Researcher: How does a small protein grip a site where greasy and aromatic side chains lie among charged and polar ones? The target is a Roadblock/LAMTOR2 domain-containing protein from Bursaphelenchus, possibly a single domain of it, and the design is a 94-residue minibinder.

Target sequence: MRIVESLENVIKLIPEIQSILIVDRDGVPVAGAGEEGRNRPQLTAAYATALEQANRLNIGEQESWVFQYEASQLVVLHSSPFAIFIMATPNANTGLLRQLRERLQPLLKECQLTIAEAQGTA

Starting design: SAEIRRVGRKYALLGVAVALEQFFASGDAKLIVLPEFRKDGVKIDVEIRIVRDKDGIIDVDTYVWLDDSEEPDVRIAFKGLTLKEAKALAKALQ

The predicted pose of the binder on its target:
Amino acid sequence: MRIVESLENVIKLIPEIQSILIVDRDGVPVAGAGEEGRNRPQLTAAYATALEQANRLNIGEQESWVFQYEASQLVVLHSSPFAIFIMATPNANTGLLRQLRERLQPLLKECQLTIAEAQGTA
Amino acid sequence: SAEIRRVGRKYALLGVAVALEQFFASGDAKLIVLPEFRKDGVKIDVEIRIVRDKDGIIDVDTYVWLDDSEEPDVRIAFKGLTLKEAKALAKALQ
């Protein structure tokens, strides 16, 4: 199944999700679904910087950050070398969104393999 | 303890940078609670509040508690910001 199709299926299963964006360690988009796949380079770059700085604090691995806004929530899931940005309605089940970190591991492995194959054939 | 306060402050400011970038994209903010953690056995909790009034003025309030203290051990406030100033703040914190 194509990576984007898998992400679209997640949105179908959890309709409160508005978009999902997978980025690499520098915040560069790898794959996305929903909201027409529009990325947010300022947001993803800021997160990449914040995560690097947080890791230097020796405070343990940060698996997720949850930002609850009045009209939305943003859940950022960290699973090196990737991060997953989930934009959802404020009433979305935050615990369910955080569980996507483990549920999406096979997809992240596929992303990593696809990137490795492209670099090896280049 | 001074080092733990410094770690808490830095963590909070990293959270502010990310929270502001999402605020600029969405136009909406409220109460943000960062994941708690422990440093040298001390529990650190961070809350960030971003509000925009009817005139477009932005306030960012950040609070850090150590070991469930009654009062915040660190408070960082950026009051009366225009959108341009808030964007400059977010950039400076990155």

Modeller: It has to cover the nonpolar patches while giving buried polar groups a partner. All structures and binding effects here are predicted by computation, and none is measured. The binder's first helix lies against the target's helical face around Ala50 and its strand residues Trp65 and Phe67, with the binder's first strand alongside. Each variant is compared with the best design so far.

Researcher: What does V18A do? Val18, in that helix, packs against the target's Trp65 and Phe67.

Modeller: It is disfavored by the calculation and is dropped. The variant has no reliable pose, so its contacts are unknown. Alanine is probably too small to cover those rings.

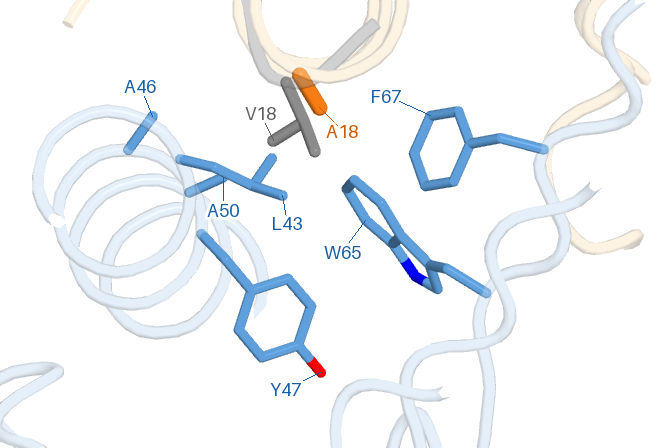
V18A, laid onto the earlier design's pose near target Trp65 and Phe67, with the old side chain gray, the new one orange and target residues blue. Each close-up shows one of several predicted models, with close polar atoms joined by dashes; some don't hold up in repeat predictions, and the text doesn't count them.

Researcher: And K39H? Lys39, on the binder's strand, hydrogen-bonds to the backbone of target Leu57.

Modeller: Computed binding goes down, so lysine stays. The placement of the binder is again uncertain. Histidine, shorter and mostly uncharged, may be unable to reach that backbone as a flexible lysine does.

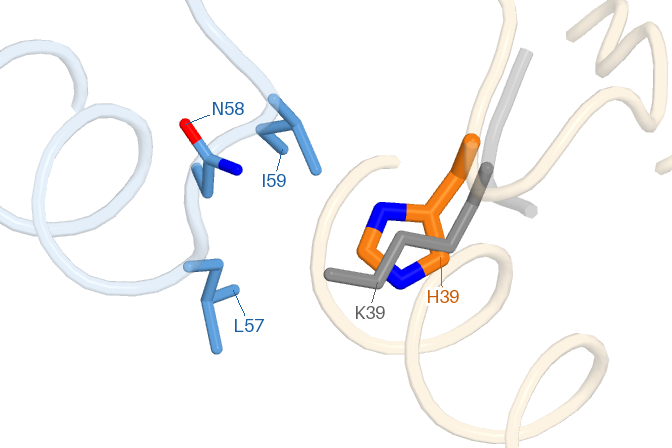
K39H beside target Leu57, Asn58 and Ile59.

Researcher: Val33, on the same strand, only grazes target Val66. What about V33A?

Modeller: Predicted binding is about the same, and it is not kept. Ala33 brushes Val66 and Phe67, while binder Asp28 gains contacts with target Tyr69 and Ser72. In this pose the valine seems to have little to lose.

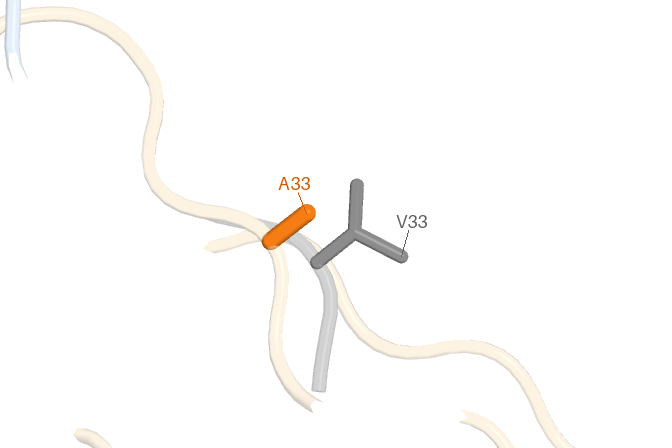
V33A, with no target residue near enough to be drawn.

Researcher: Helix residue Leu14 rests on the target's Ala50, Gln53 and Ala54. How does L14M fare?

Modeller: It is predicted to diminish binding and is set aside. No dependable pose emerges. Both side chains are hydrophobic, so perhaps branched leucine fits this shallow surface better than longer, floppier methionine.

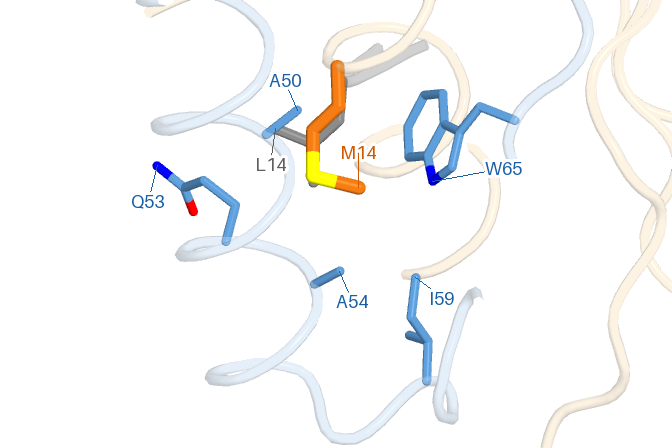
L14M near target Ala50, Gln53 and Ala54.

Researcher: What about A25Y? Ala25, late in the helix, packs against target Arg40.

Modeller: Computed binding goes up by a large margin, making this the best design so far. Yet Tyr25 only skims target Gln42, and binder Ser26 now packs on target Tyr69. Those contacts hardly explain so large a gain. Replacing alanine may change how this end of the helix settles.

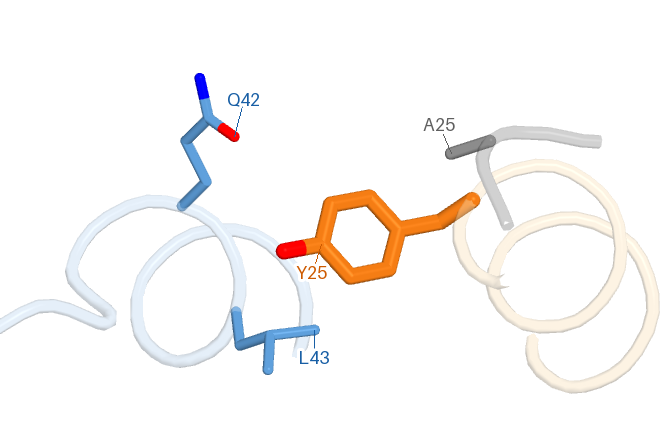
A25Y near target Gln42 and Leu43, with the earlier binder laid onto the variant's pose.

Researcher: With Tyr25 in place, helix residue Tyr11 packs on target Ile59 and hydrogen-bonds to Gln62. What does Y11A do?

Modeller: The calculation favors it, and it is carried forward with A25Y. Ala11 still touches Ile59, though the hydrogen bond is gone. Binder Leu14 now reaches Ile59 too, Glu36 packs on target Glu63, and Lys39 hydrogen-bonds to target Asn58. Removing the bulky ring probably lets its neighbors settle closer.

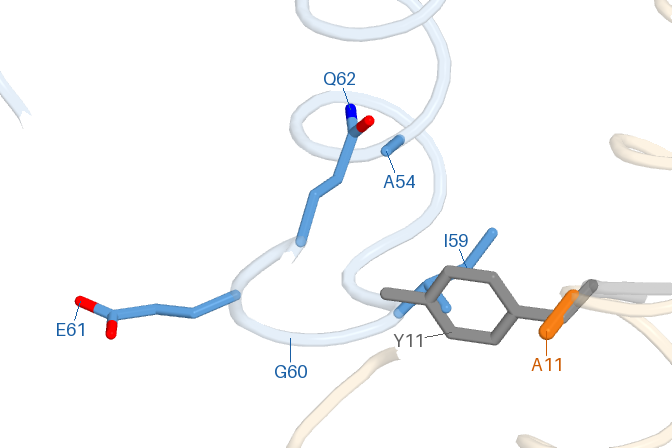
Y11A near target Ile59 and Gln62.

Researcher: Val7, a helical turn earlier, also packs on target Ile59. And V7L?

Modeller: Computed binding barely moves, so valine stays. Leu7 makes only glancing contact with target Leu57, Asn58 and Ile59. The extra carbon apparently finds no pocket to fill.

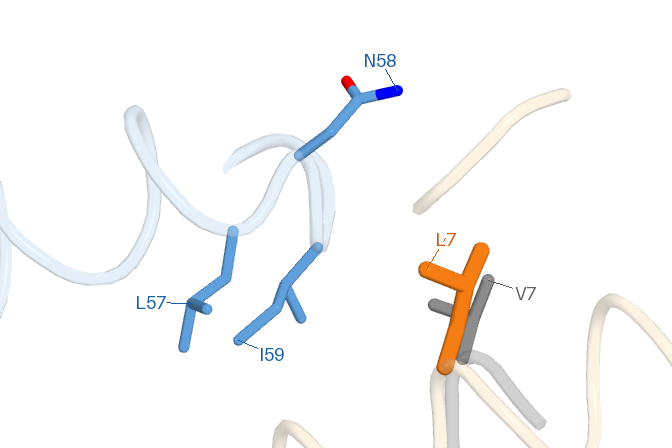
V7L beside target Leu57, Asn58 and Ile59.

Researcher: Lys30, on the binder's strand, makes a backbone hydrogen bond to target Glu70. What comes of K30R?

Modeller: The calculation has no real preference, and lysine is retained. Arg30 keeps the bond, and binder Leu14 gains contact with target Trp65. A bond made by the main chain should care little which basic side chain is attached.

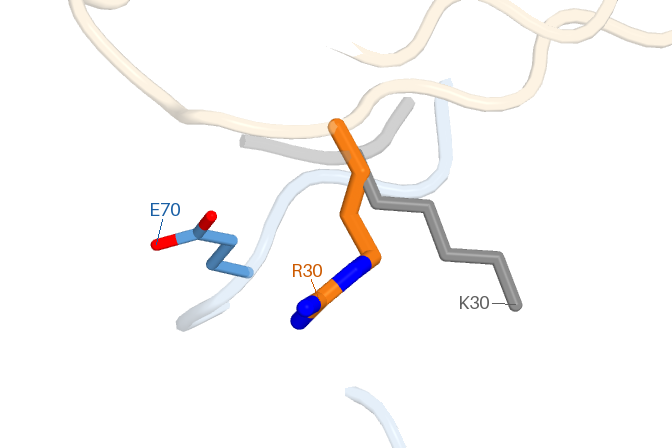
K30R next to target Glu70.

Researcher: What about A11P, where the alanine packs on target Ile59?

Modeller: Predicted binding holds level, and alanine stays. Pro11 packs on Ile59 as well. Binder Val7 loses that contact, while Lys39 bonds to the backbone of target Asn58. A compact side chain seems sufficient, though proline usually strains a helix.

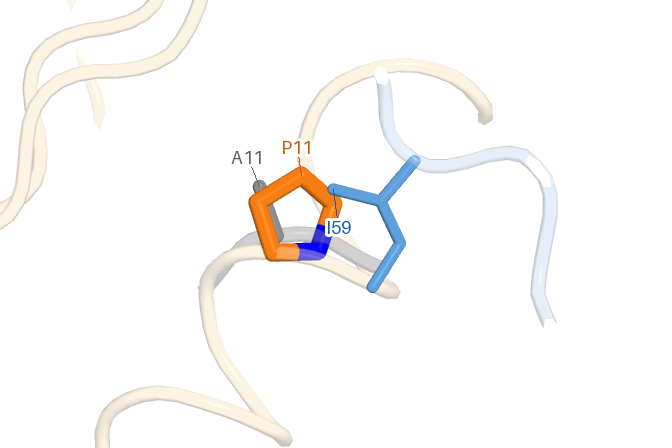
A11P against target Ile59.

Researcher: Its helix neighbor Lys10 also leans on target Ile59. What does K10A do?

Modeller: It leaves computed binding roughly unchanged and is not adopted. Ala10 scarcely reaches Ile59, and binder Ala11 and Leu14 lose their packing there. This suggests that no one of these contacts is decisive.

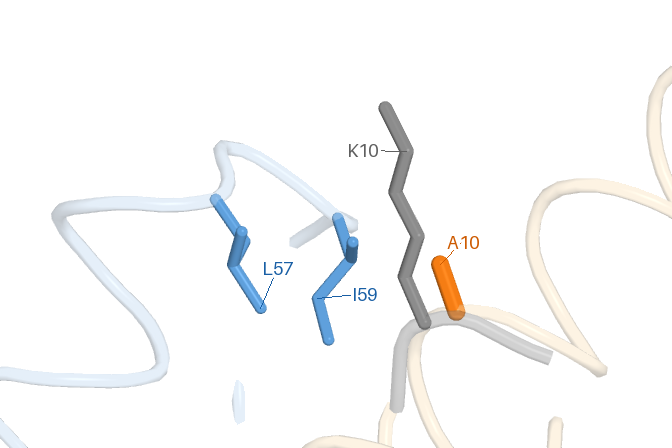
K10A near target Leu57 and Ile59.

Researcher: Arg38, on the binder's strand, pairs its backbone with target Glu61, and both packs on Glu63 and forms a salt bridge with it. How does R38M fare?

Modeller: It is neither favored nor disfavored, so arginine remains. Met38 keeps the backbone bond and packing without the salt bridge, and binder Glu36 no longer sits close to the like charge of Glu63. The salt bridge appears dispensable, or that relief offsets its loss.

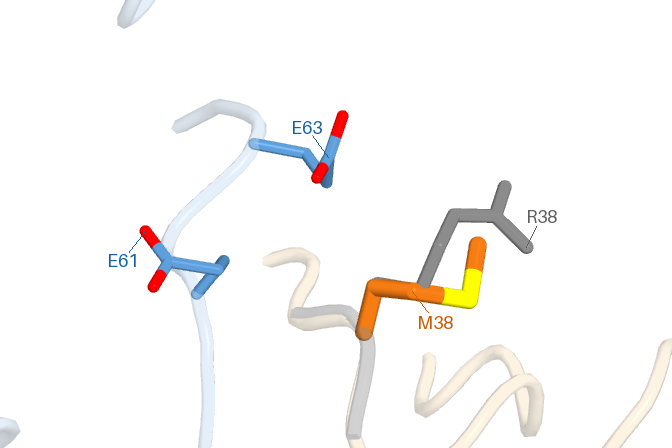
R38M beside target Glu61 and Glu63.

Researcher: Tyr25 just skims target Gln42. What happens with Y25F?

Modeller: Predicted binding is much the same, and tyrosine stays. Phe25 packs on Gln42. The hydroxyl seems unnecessary, and the firmer contact brings no evident benefit.

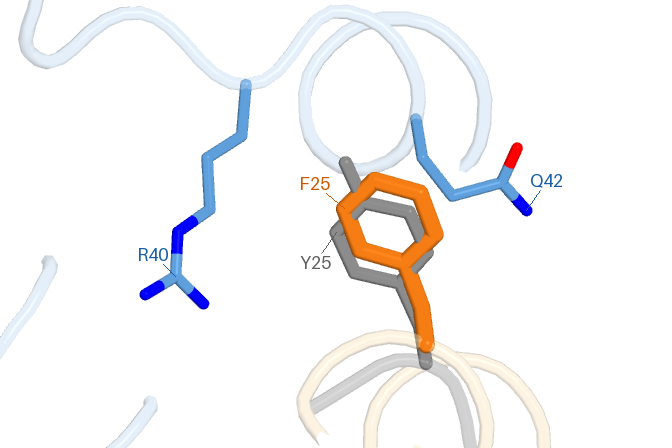
Y25F near target Arg40 and Gln42.

Researcher: And R38K, replacing the arginine that bonds to the backbone of target Glu61 and bridges to Glu63?

Modeller: Computed binding hardly changes, so it is not kept. Lys38 preserves the backbone bond and packing but forms no salt bridge, and Glu36 again loses its proximity to Glu63. Lysine behaves like methionine, suggesting that positive charge adds little.

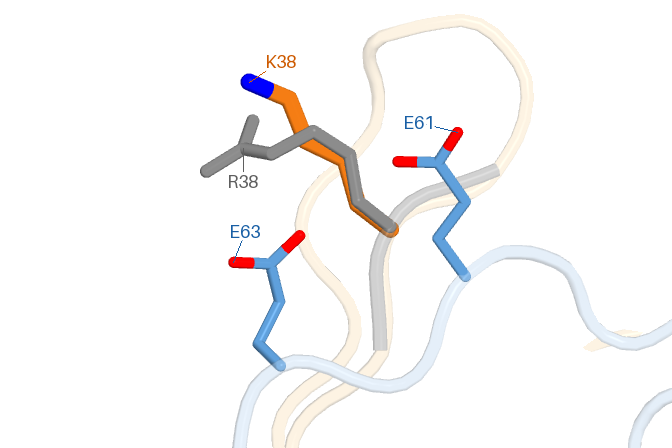
R38K beside target Glu61 and Glu63.

Researcher: What about R38E, at that same contact with target Glu61 and Glu63?

Modeller: It is predicted to diminish binding sharply and is discarded. Glu38 loses the backbone pairing and only brushes target Ile59 and Gly60. Binder Val7 and Ala11 come off Ile59, and Ala29 loses its bond to target Glu70. New contacts, including binder Tyr25 with target Leu43 and a backbone bond from Leu31 to target Gln68, do not compensate. Repulsion from the target's glutamates probably pushes this end of the strand away.

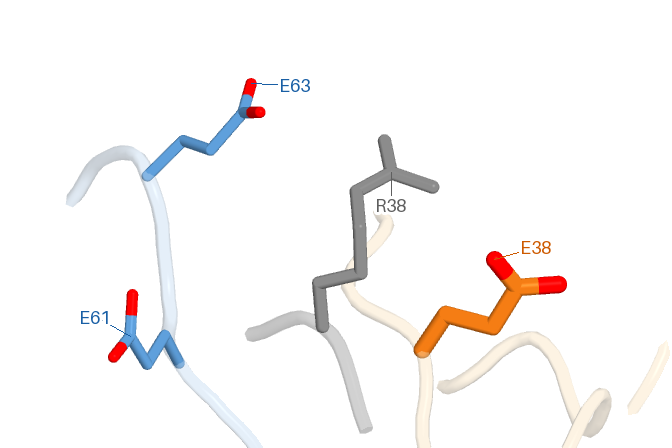
R38E beside target Glu61 and Glu63.

Researcher: What does Y25T do, removing the ring that grazes target Gln42?

Modeller: The calculation rates it about equal, and tyrosine is retained. Thr25 has no consistent contact with the target. The earlier gain over alanine therefore seems to need neither a ring nor direct contact.

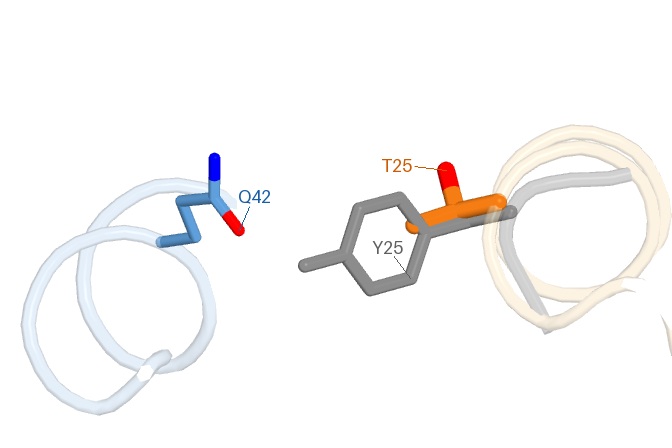
Y25T near target Gln42.

Researcher: Asp28, in a binder loop, packs on target Glu70 and hydrogen-bonds to its backbone, despite their like charges. And D28N?

Modeller: There is no appreciable change in computed binding, so aspartate stays. Asn28 keeps the packing but loses both the charge conflict and the hydrogen bond. The two effects may cancel.

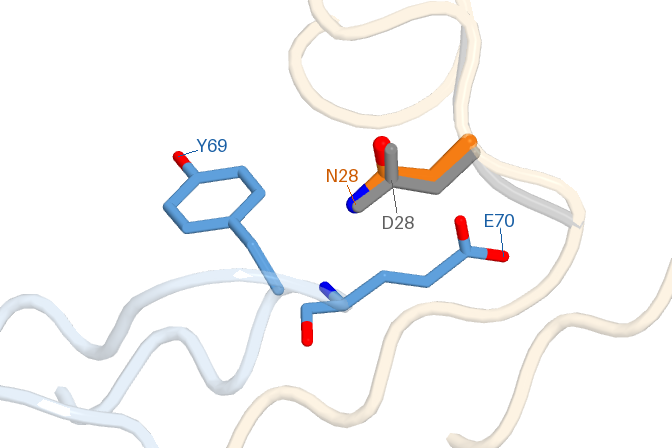
D28N near target Tyr69 and Glu70.

Researcher: How does R38I fare, with a branched side chain replacing the arginine that meets target Glu61 and Glu63?

Modeller: Predicted binding stays level, and arginine is kept. Ile38 holds the backbone bond and packs on Glu63, with no salt bridge and with Glu36 no longer near that charge. Varied side chains seem acceptable here provided the backbone pairing survives.

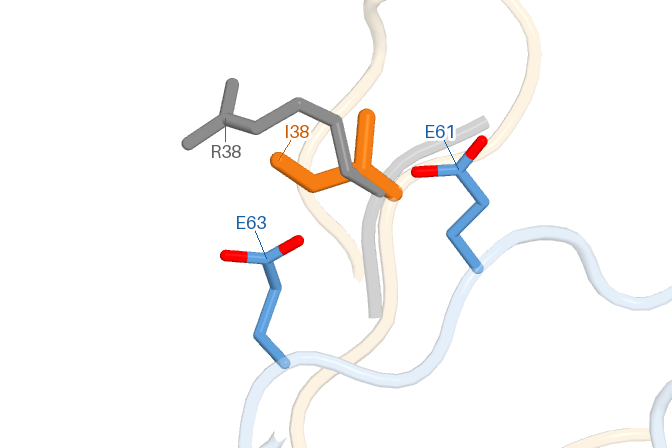
R38I beside target Glu61 and Glu63.

Researcher: And Y25I, in place of the tyrosine's light touch on target Gln42?

Modeller: Computed binding is similar, so it is not adopted. Ile25 also just grazes Gln42, and binder Leu14 gains packing on target Trp65. Every replacement for alanine here is larger than it, but the contacts do not reveal whether size is the reason.

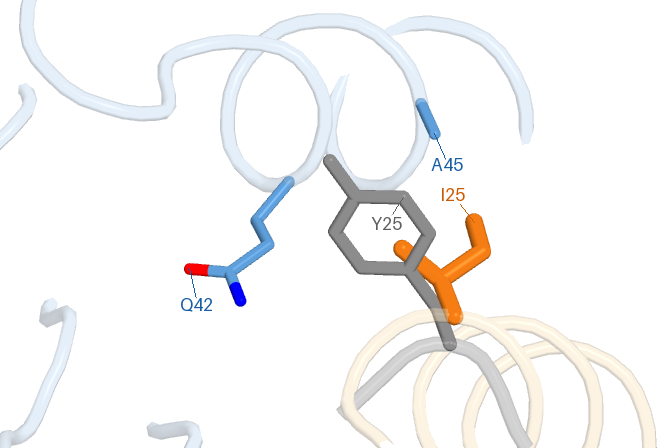
Y25I near target Gln42 and Ala45.

Researcher: Val18 still packs on target Trp65 and Phe67. What does V18K do?

Modeller: The calculation shows no clear difference, and valine stays. Lys18 gives up Phe67, packs on target Thr49, Ala50 and Trp65, and hydrogen-bonds to Thr49 and Gln53. Binder Leu14 also reaches Trp65. Lysine's carbon chain probably supplies cover that alanine cannot, while its amine finds polar partners. The alanine variant comes from the starting design, however, so the comparison is imperfect.

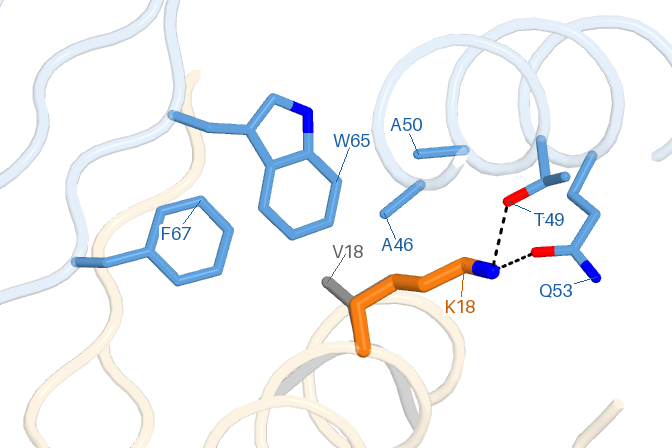
V18K among target Thr49, Ala50, Gln53, Trp65 and Phe67.

Researcher: Which design is best overall?

Modeller: The one carrying A25Y and Y11A. It is strongly favored over the start by the calculation, and its interface is predicted with confidence.

Final design: SAEIRRVGRKAALLGVAVALEQFFYSGDAKLIVLPEFRKDGVKIDVEIRIVRDKDGIIDVDTYVWLDDSEEPDVRIAFKGLTLKEAKALAKALQ

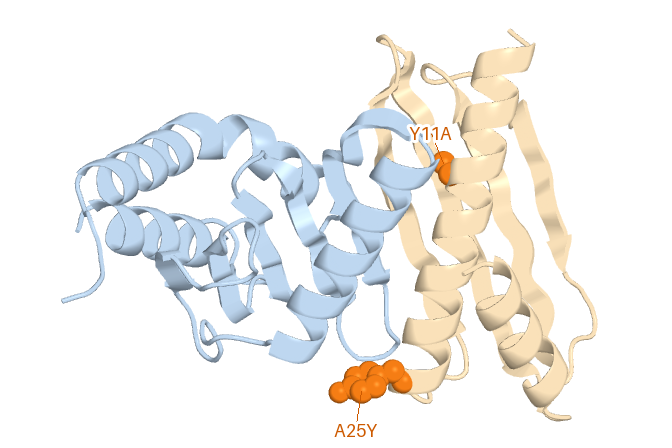
The whole final complex, with the target pale blue, the binder pale orange and the side chains that differ from the start as orange spheres.

Researcher: So what does this target want from a binder?

Modeller: The predictions favor a strand paired along the target's own, with a helix covering the adjoining hydrophobic surface. Binder Ile32, Leu34, Glu36 and Arg38 make backbone bonds along the target stretch from Gln68 to Glu61. Binder Leu31, Val33, Pro35 and Phe37 supply nonpolar packing across target Tyr69, Phe67, Trp65 and Ile59, though substitutions say little about these positions in the final pose.

On the helix, the predictions favor a compact residue at 11 beside target Ile59, leucine at 14, and enough carbon at 18 to cover Trp65, from valine or lysine. At 25, tyrosine, phenylalanine, threonine and isoleucine serve about equally. On the strand, lysine is preferred to histidine at 39, while 38 accepts basic or hydrophobic side chains. The substitutions at 7, 10, 28 and 30 make little computed difference.

The predictions argue against tyrosine at 11, methionine at 14, alanine at 18 or 25, and especially glutamate at 38, beside the target's Glu61 and Glu63.